Side-chain replacements in a minibinder for a DUF4411 family protein

Our target is a DUF4411 family protein from Actinomycetota.

Target sequence: MTVTQNTAYTFDTSAFLQCWARFYPRDVFPGLWERLEGMLDRGEIVCPDEVLNELGKQEDDLYNWLKTKKGVFLELDEPIQDAASEVLSDHPFIAKEFARRTHADPFVIAVAKVHGLAVVTQEDRGTTNKPRIPFVCDDLGIPCIDVIGFIREVGWRF

Starting binder, 82 residues: RRAVFHLVRAFFNFPYNKYFQFKVIARYMKKNNMSKEEFLEELKEEIEDEEEEEIYKEFKEAMEEFEDLLAKDLGEDFEDLL

Predicted structure:
């Protein structure tokens, strides 16, 4: 079991990918990635396996680095599947037919629900007709912040 | 809107085992107090083309194969919906 009393956050695919590729590339912000690695190694951040699977579609340096992090990517056990099935039943349209990066979304929300975590995502909020992670989290009472909000919350300075 | 058809279509796009796929459907049916027949009828009414009709047929066949598994795992409350 990798979820502990210290576990506080779950990241979706967009949080990792947008930070790596756009907002906080490691060559410019090595300190951010060092601190993030520390949180991953201490079990403060966990994610559903599907986030890693989505990142693996590219098989890039980000994926290869993250797959070495033992205990971060949770198997979809029965409680997580139950929570994900509830999320999907309540919000069918969170399941995007053709969006490659959103297949993990119900499970990110499920992990947060099961373990009492805050969701970190770079997704737009969406709407009732096109719900995205922030909209669904608001409906379910699950804390949801973007990466800069996460950085502020954990108190990092660079 | 077509919430029922959207749920079924997304179902075939998720790389999950068949048990999870049908657990989502069963929870939706239970939440909305829908029998299997009511769910399939609503799904059928939401069909708009031949591709969607093929999805309906595949889903119906798959549901019949896994009915016993769903009933065992979700209990008597789910069996009343079948």
């Amino acid at each position: 079991m990798t979820v502990t009393q210290n576990t506080a956050y779950t990241f979706d695919t967009s949080a990792f990918l947008q930070c790596w590729a756009r907002f906080y590339p490691r060559d410019v912000f090595p300190g951010l990635w060092e601190r993030l690695e520390g949180m991953l190694d201490r079990g403060e951040i966990v994610c559903p396996d599907e986030v890693l699977n989505e990142l693996g579609k590219q098989e890039d340096d980000l994926y290869n680095w993250l797959k070495t992090k033992k205990g971060v990517f949770l198997e979809l056990d029965e409680p997580i599947q139950d929570a994900a099935s509830e999320v999907l039943s309540d919000h069918p349209f969170i399941a995007k037919e053709f969006a490659r990066r959103t297949h993990a979304d119900p499970f990110v929300i499920a992990v947060a629900k099961v373990h009492g975590l805050a969701v970190v995502t770079q997704e737009d909020r969406g709407t009732t007709n096109k719900p995205r992670i922030p909209f669904v989290c608001d409906d379910l009472g699950i804390p949801c912040i973007d990466v800069i909000g996460f950085i502020r919350e954990v108190g990092w300075r660079f | 809107r077509r919430a029922v058809f959207h749920l079924v279509r997304a179902f075939f796009n998720f790389p999950y085992n068949k048990y999870f796929q049908f657990k989502v459907i069963a929870r939706y049916m239970k939440k909305n107090n829908m029998s299997k027949e009511e769910f399939l009828e609503e799904l059928k009414e939401e069909i708009e083309d031949e591709e969607e009709e093929e999805i309906y047929k595949e889903f119906k066949e798959a549901m019949e194969e896994f009915e016993d598994l769903l009933a065992k795992d979700l209990g008597e409350d789910f069996e009343d919906l079948l």

Every structure and binding outcome here is a computer prediction, and nothing has been measured.

We begin with A10G and R27K. The binder's Ala10 grazes the target's Ala95, while Arg27 forms a salt bridge with the target's Asp82 and a hydrogen bond with Ser85. With both in place, predicted binding rises sharply. Lys27 bridges the target's Asp82 and Glu86, and the binder's Lys31 also reaches Glu86 and Ser89. Gly10 additionally brushes the target's Phe98. Better charge pairing may help, though the two replacements share the credit. This design becomes the baseline.

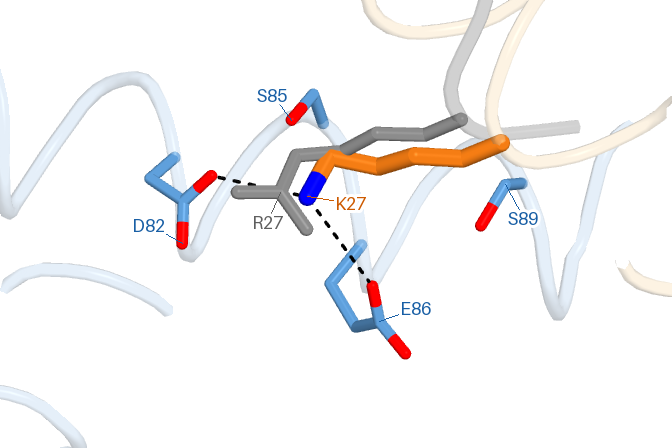
R27K beside the target's Asp82, Ser85, Glu86 and Ser89, with the old side chain gray, the new one orange and target residues blue. Each close-up shows one of several predicted models, with close polar atoms joined by dashes; the text follows the consensus of the predictions, so the two can differ.

Next come H6D and R9Q, in the binder's first helix. His6 rests against the target's Phe93 and Lys96, and Arg9 has no steady partner. The model reports greatly impaired binding. Both new residues touch Lys96, but without a salt bridge, and the binder's Phe11 loses the target's Phe98, which may contribute. We keep the baseline.

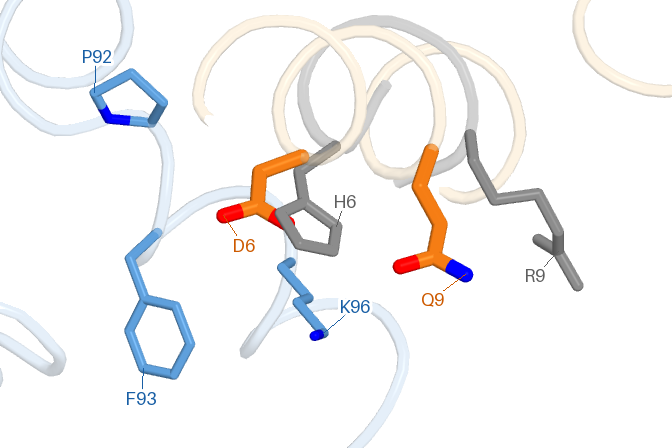
H6D and R9Q near the target's Pro92, Phe93 and Lys96.

Now pair H6D with F14M, in the binder loop where Phe14 contacts the target's Phe98, His103 and Phe107. This combination is predicted to weaken binding severely. Asp6 touches only Lys96, Met14 lies against the target's Ala95 and Phe98, and the binder's Lys23 loses its bridge to the target's Glu78. The cost may be spread over these changes, and we keep neither replacement.

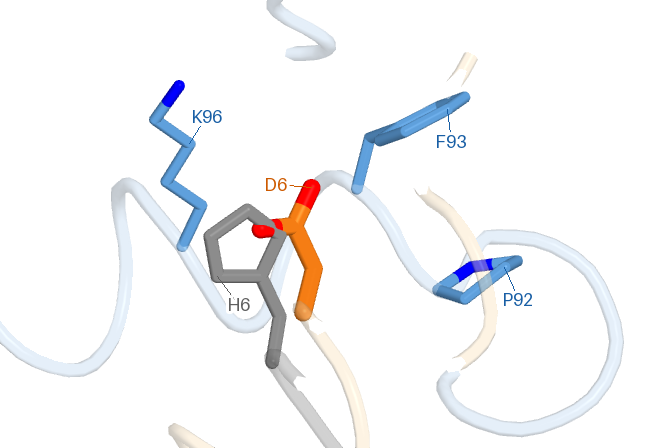
H6D with the target's Pro92, Phe93 and Lys96.

Take H6D with E65K. His6, again, meets the target's Phe93 and Lys96, while Glu65, in the binder's fourth helix, has no steady target contact. Here, predicted affinity plainly improves. Asp6 touches the target's Pro92 and now forms a salt bridge with Lys96, and the binder's Phe14 shifts toward the target's Leu88 and Ala95. Lys65 finds no partner, though it might suit the acidic target from a distance. Since H6D also appears in two poor designs, we cannot credit it alone. This is our new baseline.

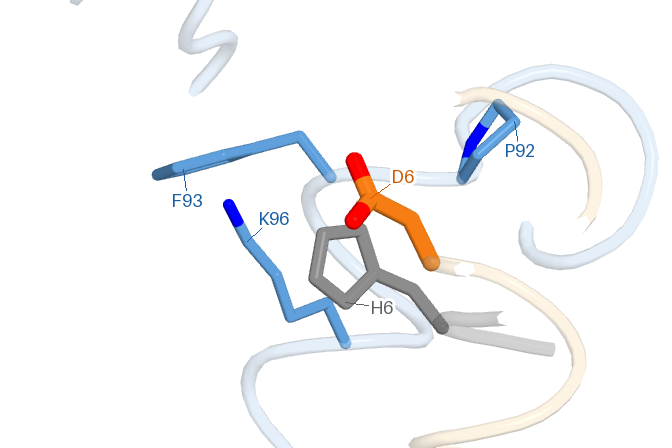
H6D alongside the target's Pro92, Phe93 and Lys96.

Consider R9L and K31L. The binder's Arg9 skims the target's Ala99, while Lys31 bridges the target's Glu86 and Asp90 and hydrogen-bonds to Ser89. With these replacements, modelled binding falls steeply. Leu9 meets the target's Lys96, but Leu31 only brushes Ser89 and Asp90. Leucine cannot pair with acids, a likely reason for the drop. The baseline stays.

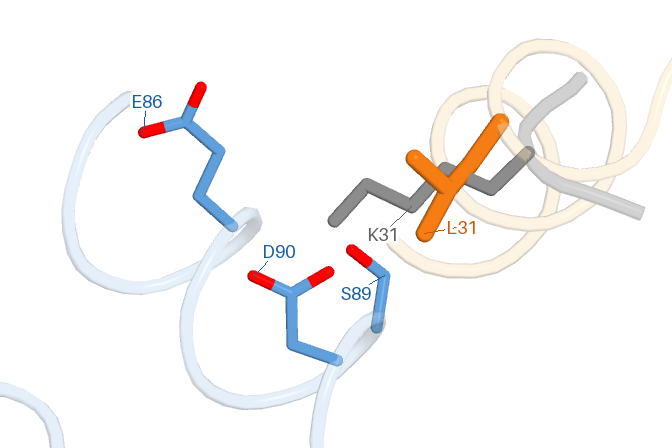
K31L facing the target's Glu86, Ser89 and Asp90.

D6P and K31A replace the binder's partner for the target's Lys96 and a partner for its Glu86 and Asp90. The prediction is heavily impaired binding, with no reliable pose from which to read contacts. Both charges are gone, and proline may also disturb the first helix. We discard the pair.

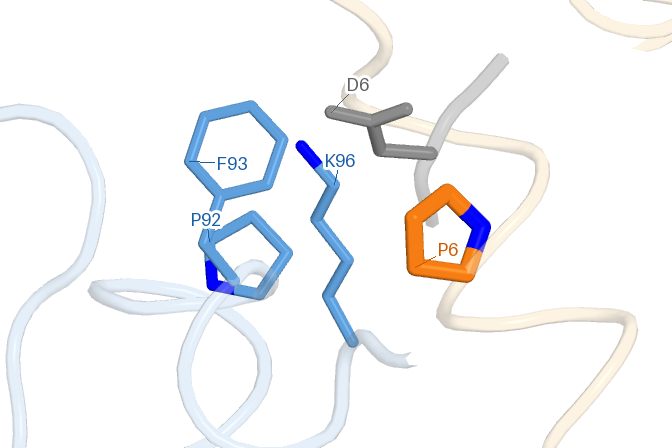
D6P near the target's Pro92, Phe93 and Lys96.

What about K27R and K31R? These two binder lysines together engage the target's Asp82, Glu86 and Asp90. The swap weakens computed binding considerably. Arg27 keeps Asp82 but loses Glu86, and Arg31 keeps its bridges but loses the hydrogen bond to the target's Ser89. Charge is unchanged, so side-chain shape seems to matter. The lysines stay.

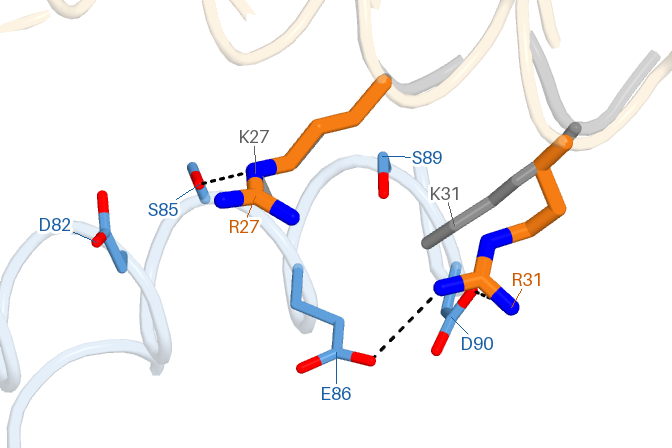
K27R and K31R along the target's Asp82, Ser85, Glu86, Ser89 and Asp90.

We turn to R9Q with E42Q. Arg9 just reaches the target's Ala99, and Glu42, in the binder's third helix, has no steady target contact. For this design, expected affinity clearly improves. Gln9 settles against Ala99, while Gln42 stays off the interface. A neutral residue may sit more easily near the target's Lys96 and Arg100, but R9Q also appears in an earlier poor design, so the cause is uncertain. Both replacements enter the baseline.

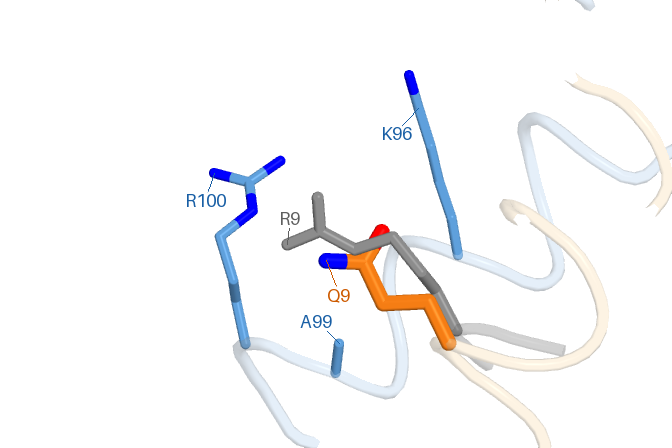
R9Q beside the target's Lys96, Ala99 and Arg100.

Now L7I and V24I. The binder's Leu7 lightly touches the target's Leu88, Pro92 and Ala95, and Val24 sits against the target's Ser85, Leu88 and Ser89. With both isoleucines present, predicted binding plunges, and the model cannot place the binder confidently. Perhaps this surface has little room for altered branching or an extra carbon. The baseline holds.

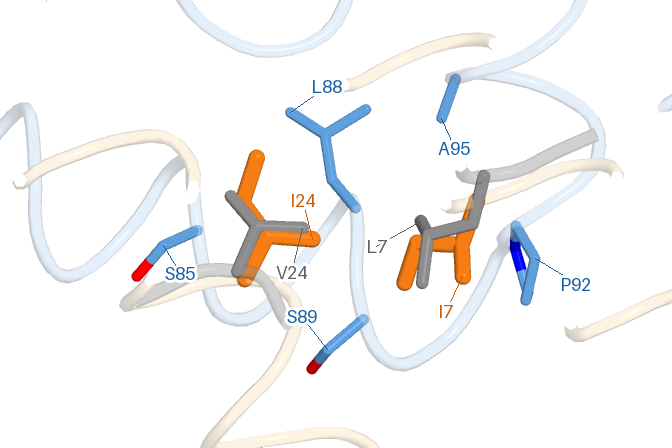
V24I and L7I with the target's Ser85, Leu88, Ser89, Pro92 and Ala95.

F20L and K27E both fall in the binder's second helix. Phe20 nestles among the target's Gln81, Ala84, Ser85, Leu88 and Phe107, while Lys27 bridges Asp82 and Glu86. The model gives much poorer binding and no dependable pose. Leucine would fill less of that site, and glutamate would face two like charges. Neither is kept.

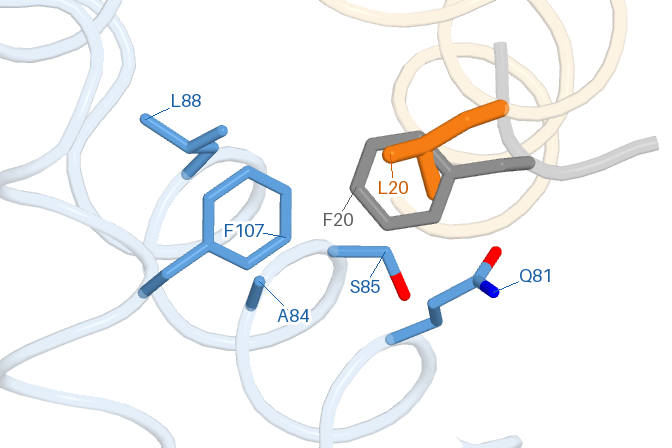
F20L among the target's Gln81, Ala84, Ser85, Leu88 and Phe107.

Then we have D6E and Y28V. In the current baseline, Asp6 lies against the target's Pro92 and Lys96, and Tyr28 against the target's Ser89. These replacements are predicted to weaken binding drastically, leaving the pose uncertain. Valine lacks tyrosine's reach and is a poor helix former, although the longer acid could matter too. We stay with the baseline.

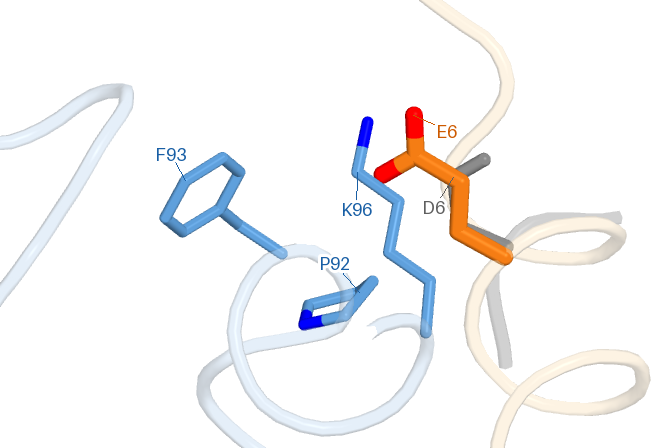
D6E laid onto the earlier design's pose, near the target's Pro92, Phe93 and Lys96.

Look at A3V and K23P. The binder's Ala3 touches the target's Pro92, and Lys23 bridges the target's Glu78 and Asp82. On this pair, computed affinity drops a long way, and no trustworthy complex emerges. Proline removes the charge and probably distorts the second helix, while valine's part is unknown. We set both aside.

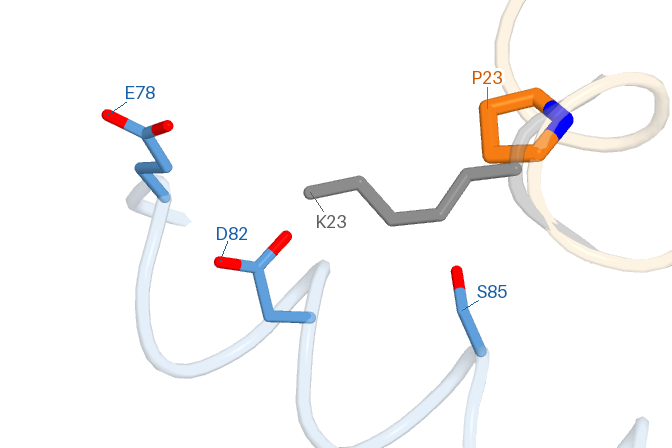
K23P opposite the target's Glu78, Asp82 and Ser85.

Y16I and F20N change two binder aromatics. Tyr16 contacts the target's Leu76, Gln81 and Phe107, and Phe20 shares those last two partners. With this pair in place, modelled binding collapses, with no settled pose. Losing both rings likely leaves a largely nonpolar patch poorly covered. The baseline is unchanged.

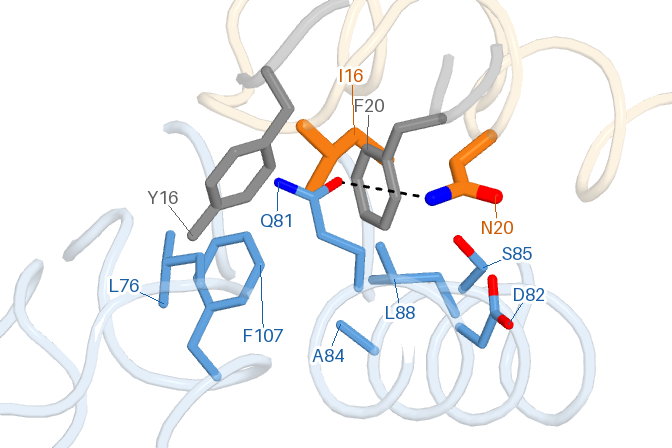
F20N and Y16I around the target's Leu76, Gln81, Ala84, Leu88 and Phe107.

K27T and K31Y return us to the binder lysines that hold the target's Asp82, Glu86 and Asp90. The calculation shows badly impaired binding and cannot fix the binder's position. Both newcomers can form hydrogen bonds, but presumably that is no substitute for positive charge. We retain the lysines.

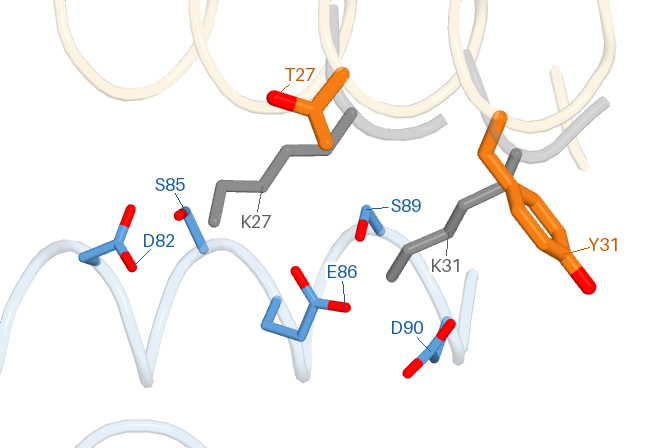
K31Y and K27T laid onto the earlier design's pose, by the target's Asp82, Glu86, Ser89 and Asp90.

Next, F14M with K23L. The binder's Phe14 contacts the target's Leu88, Ala95 and Phe98, while Lys23 pairs with the target's Glu78 and Asp82. The combination leaves predicted binding about as it is. Met14 keeps Ala95 and Phe98, and Leu23 rests on the target's Ser85 with no bridges. Those bridges appear dispensable here, unless one replacement offsets the other. Without a gain, the baseline stands.

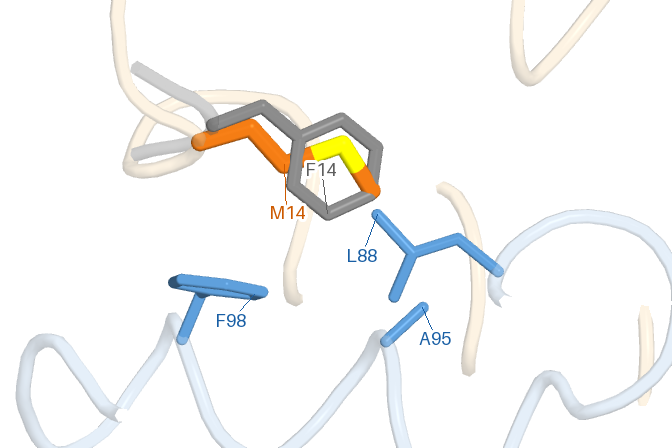
F14M against the target's Leu88, Ala95 and Phe98.

Take D6N and K31R. Asp6 touches the target's Pro92 and Lys96, and Lys31 engages the target's Glu86, Ser89 and Asp90. In this case, expected affinity weakens greatly. Asn6 moves to the target's Phe93, Arg31 loses Glu86, and the binder's Pro15 and Tyr16 lose the target's Phe107 and Gln81, respectively. These modest chemical changes seem to shift the whole fit, and we pass them over.

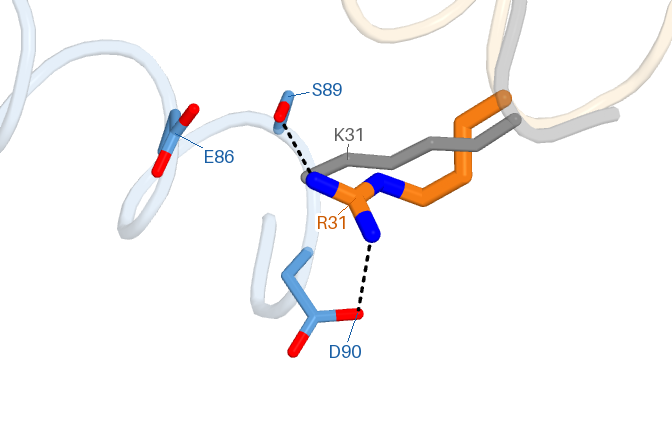
K31R with the target's Glu86, Ser89 and Asp90.

Now G10D and F14Y. The binder's Gly10 skims the target's Ala95, Lys96, Phe98 and Ala99, and Phe14 covers Leu88, Ala95 and Phe98. With these two, predicted binding falls sharply. Asp10 gains salt bridges to the target's Lys96 and Arg101, but Tyr14 trades its nonpolar partners for the target's His103, and the binder's Asn13 loses Phe98. The new bridges apparently fail to repay the lost packing. The baseline remains.

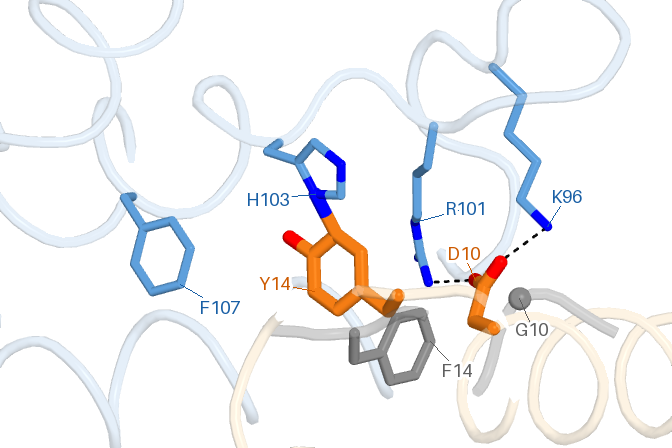
F14Y and G10D near the target's Lys96, Arg101, His103 and Phe107, with the old binder laid onto the new pose.

Consider F20Y and K27I. The binder's Phe20 sits between the target's Ala84, Leu88 and Phe107, and Lys27 reaches Asp82 and Glu86. The model returns far weaker binding, without a convincing pose. A hydroxyl may crowd the ring's site, and isoleucine cannot form salt bridges, so either could be responsible. We keep neither.

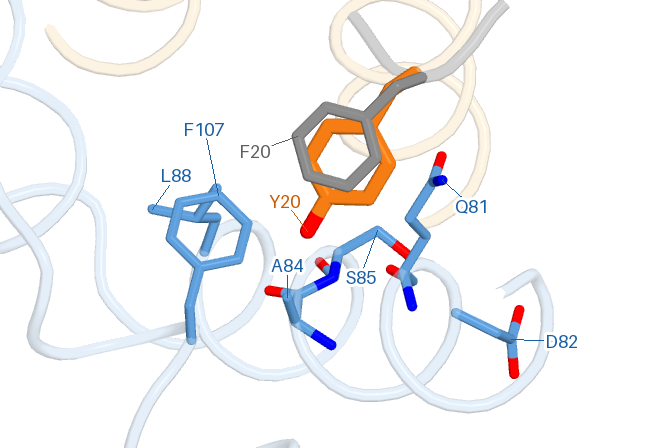
F20Y laid onto the earlier design's pose, among the target's Gln81, Ala84, Ser85, Leu88 and Phe107.

L7Q and K23Y alter the binder's light contact with the target's Leu88, Pro92 and Ala95, and its bridges to Glu78 and Asp82. Together they cut predicted binding severely, and the pose is unresolved. Because the design with Leu23 holds level without those bridges, tyrosine's bulk or a polar residue at position 7 seems a likelier cause. The baseline stays.

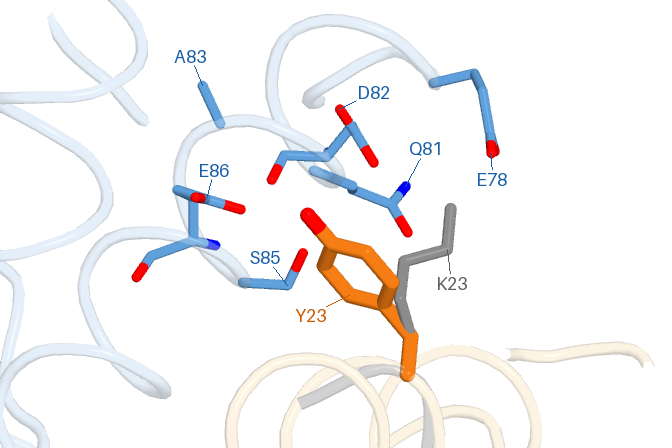
K23Y laid onto the earlier design's pose, near the target's Glu78, Asp82, Ser85 and Glu86.

Our best design therefore carries H6D, R9Q, A10G, R27K, E42Q and E65K. It has a confidently modelled interface and is predicted to bind far better than the starting binder.

Final sequence: RRAVFDLVQGFFNFPYNKYFQFKVIAKYMKKNNMSKEEFLEQLKEEIEDEEEEEIYKEFKEAMEKFEDLLAKDLGEDFEDLL

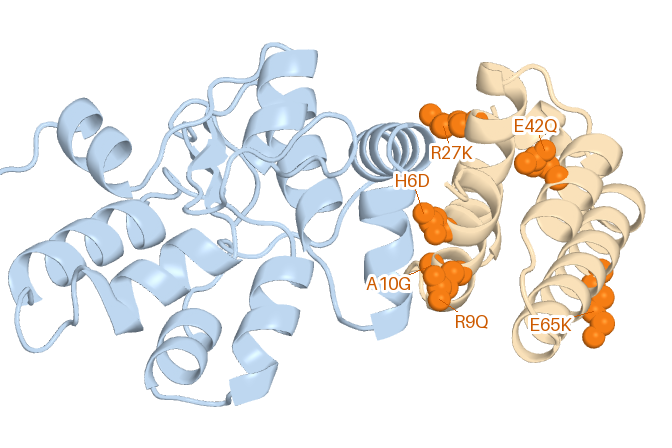
The whole final complex, with the target pale blue, the binder pale orange and side chains that differ from the start as orange spheres.

So what does this target want? Every replacement comes paired with another, which makes single-position lessons tentative. The predictions favor lysines at binder positions 27 and 31, facing the target's Asp82, Glu86 and Asp90, over arginine or uncharged residues. The charge at binder position 23 looks more negotiable.

They also favor the binder's Tyr16 and Phe20 around the target's Gln81 and Phe107, a nonpolar residue at 14 against the target's Ala95 and Phe98, and the binder's Leu7, Val24 and Tyr28 left intact. Along the target's stretch from Pro92 to Ala99, the preferred binder combination is Asp6, Gln9 and a tiny Gly10. The predictions argue against prolines in the contact helices, acid facing acid, and new salt bridges bought at the expense of nonpolar packing.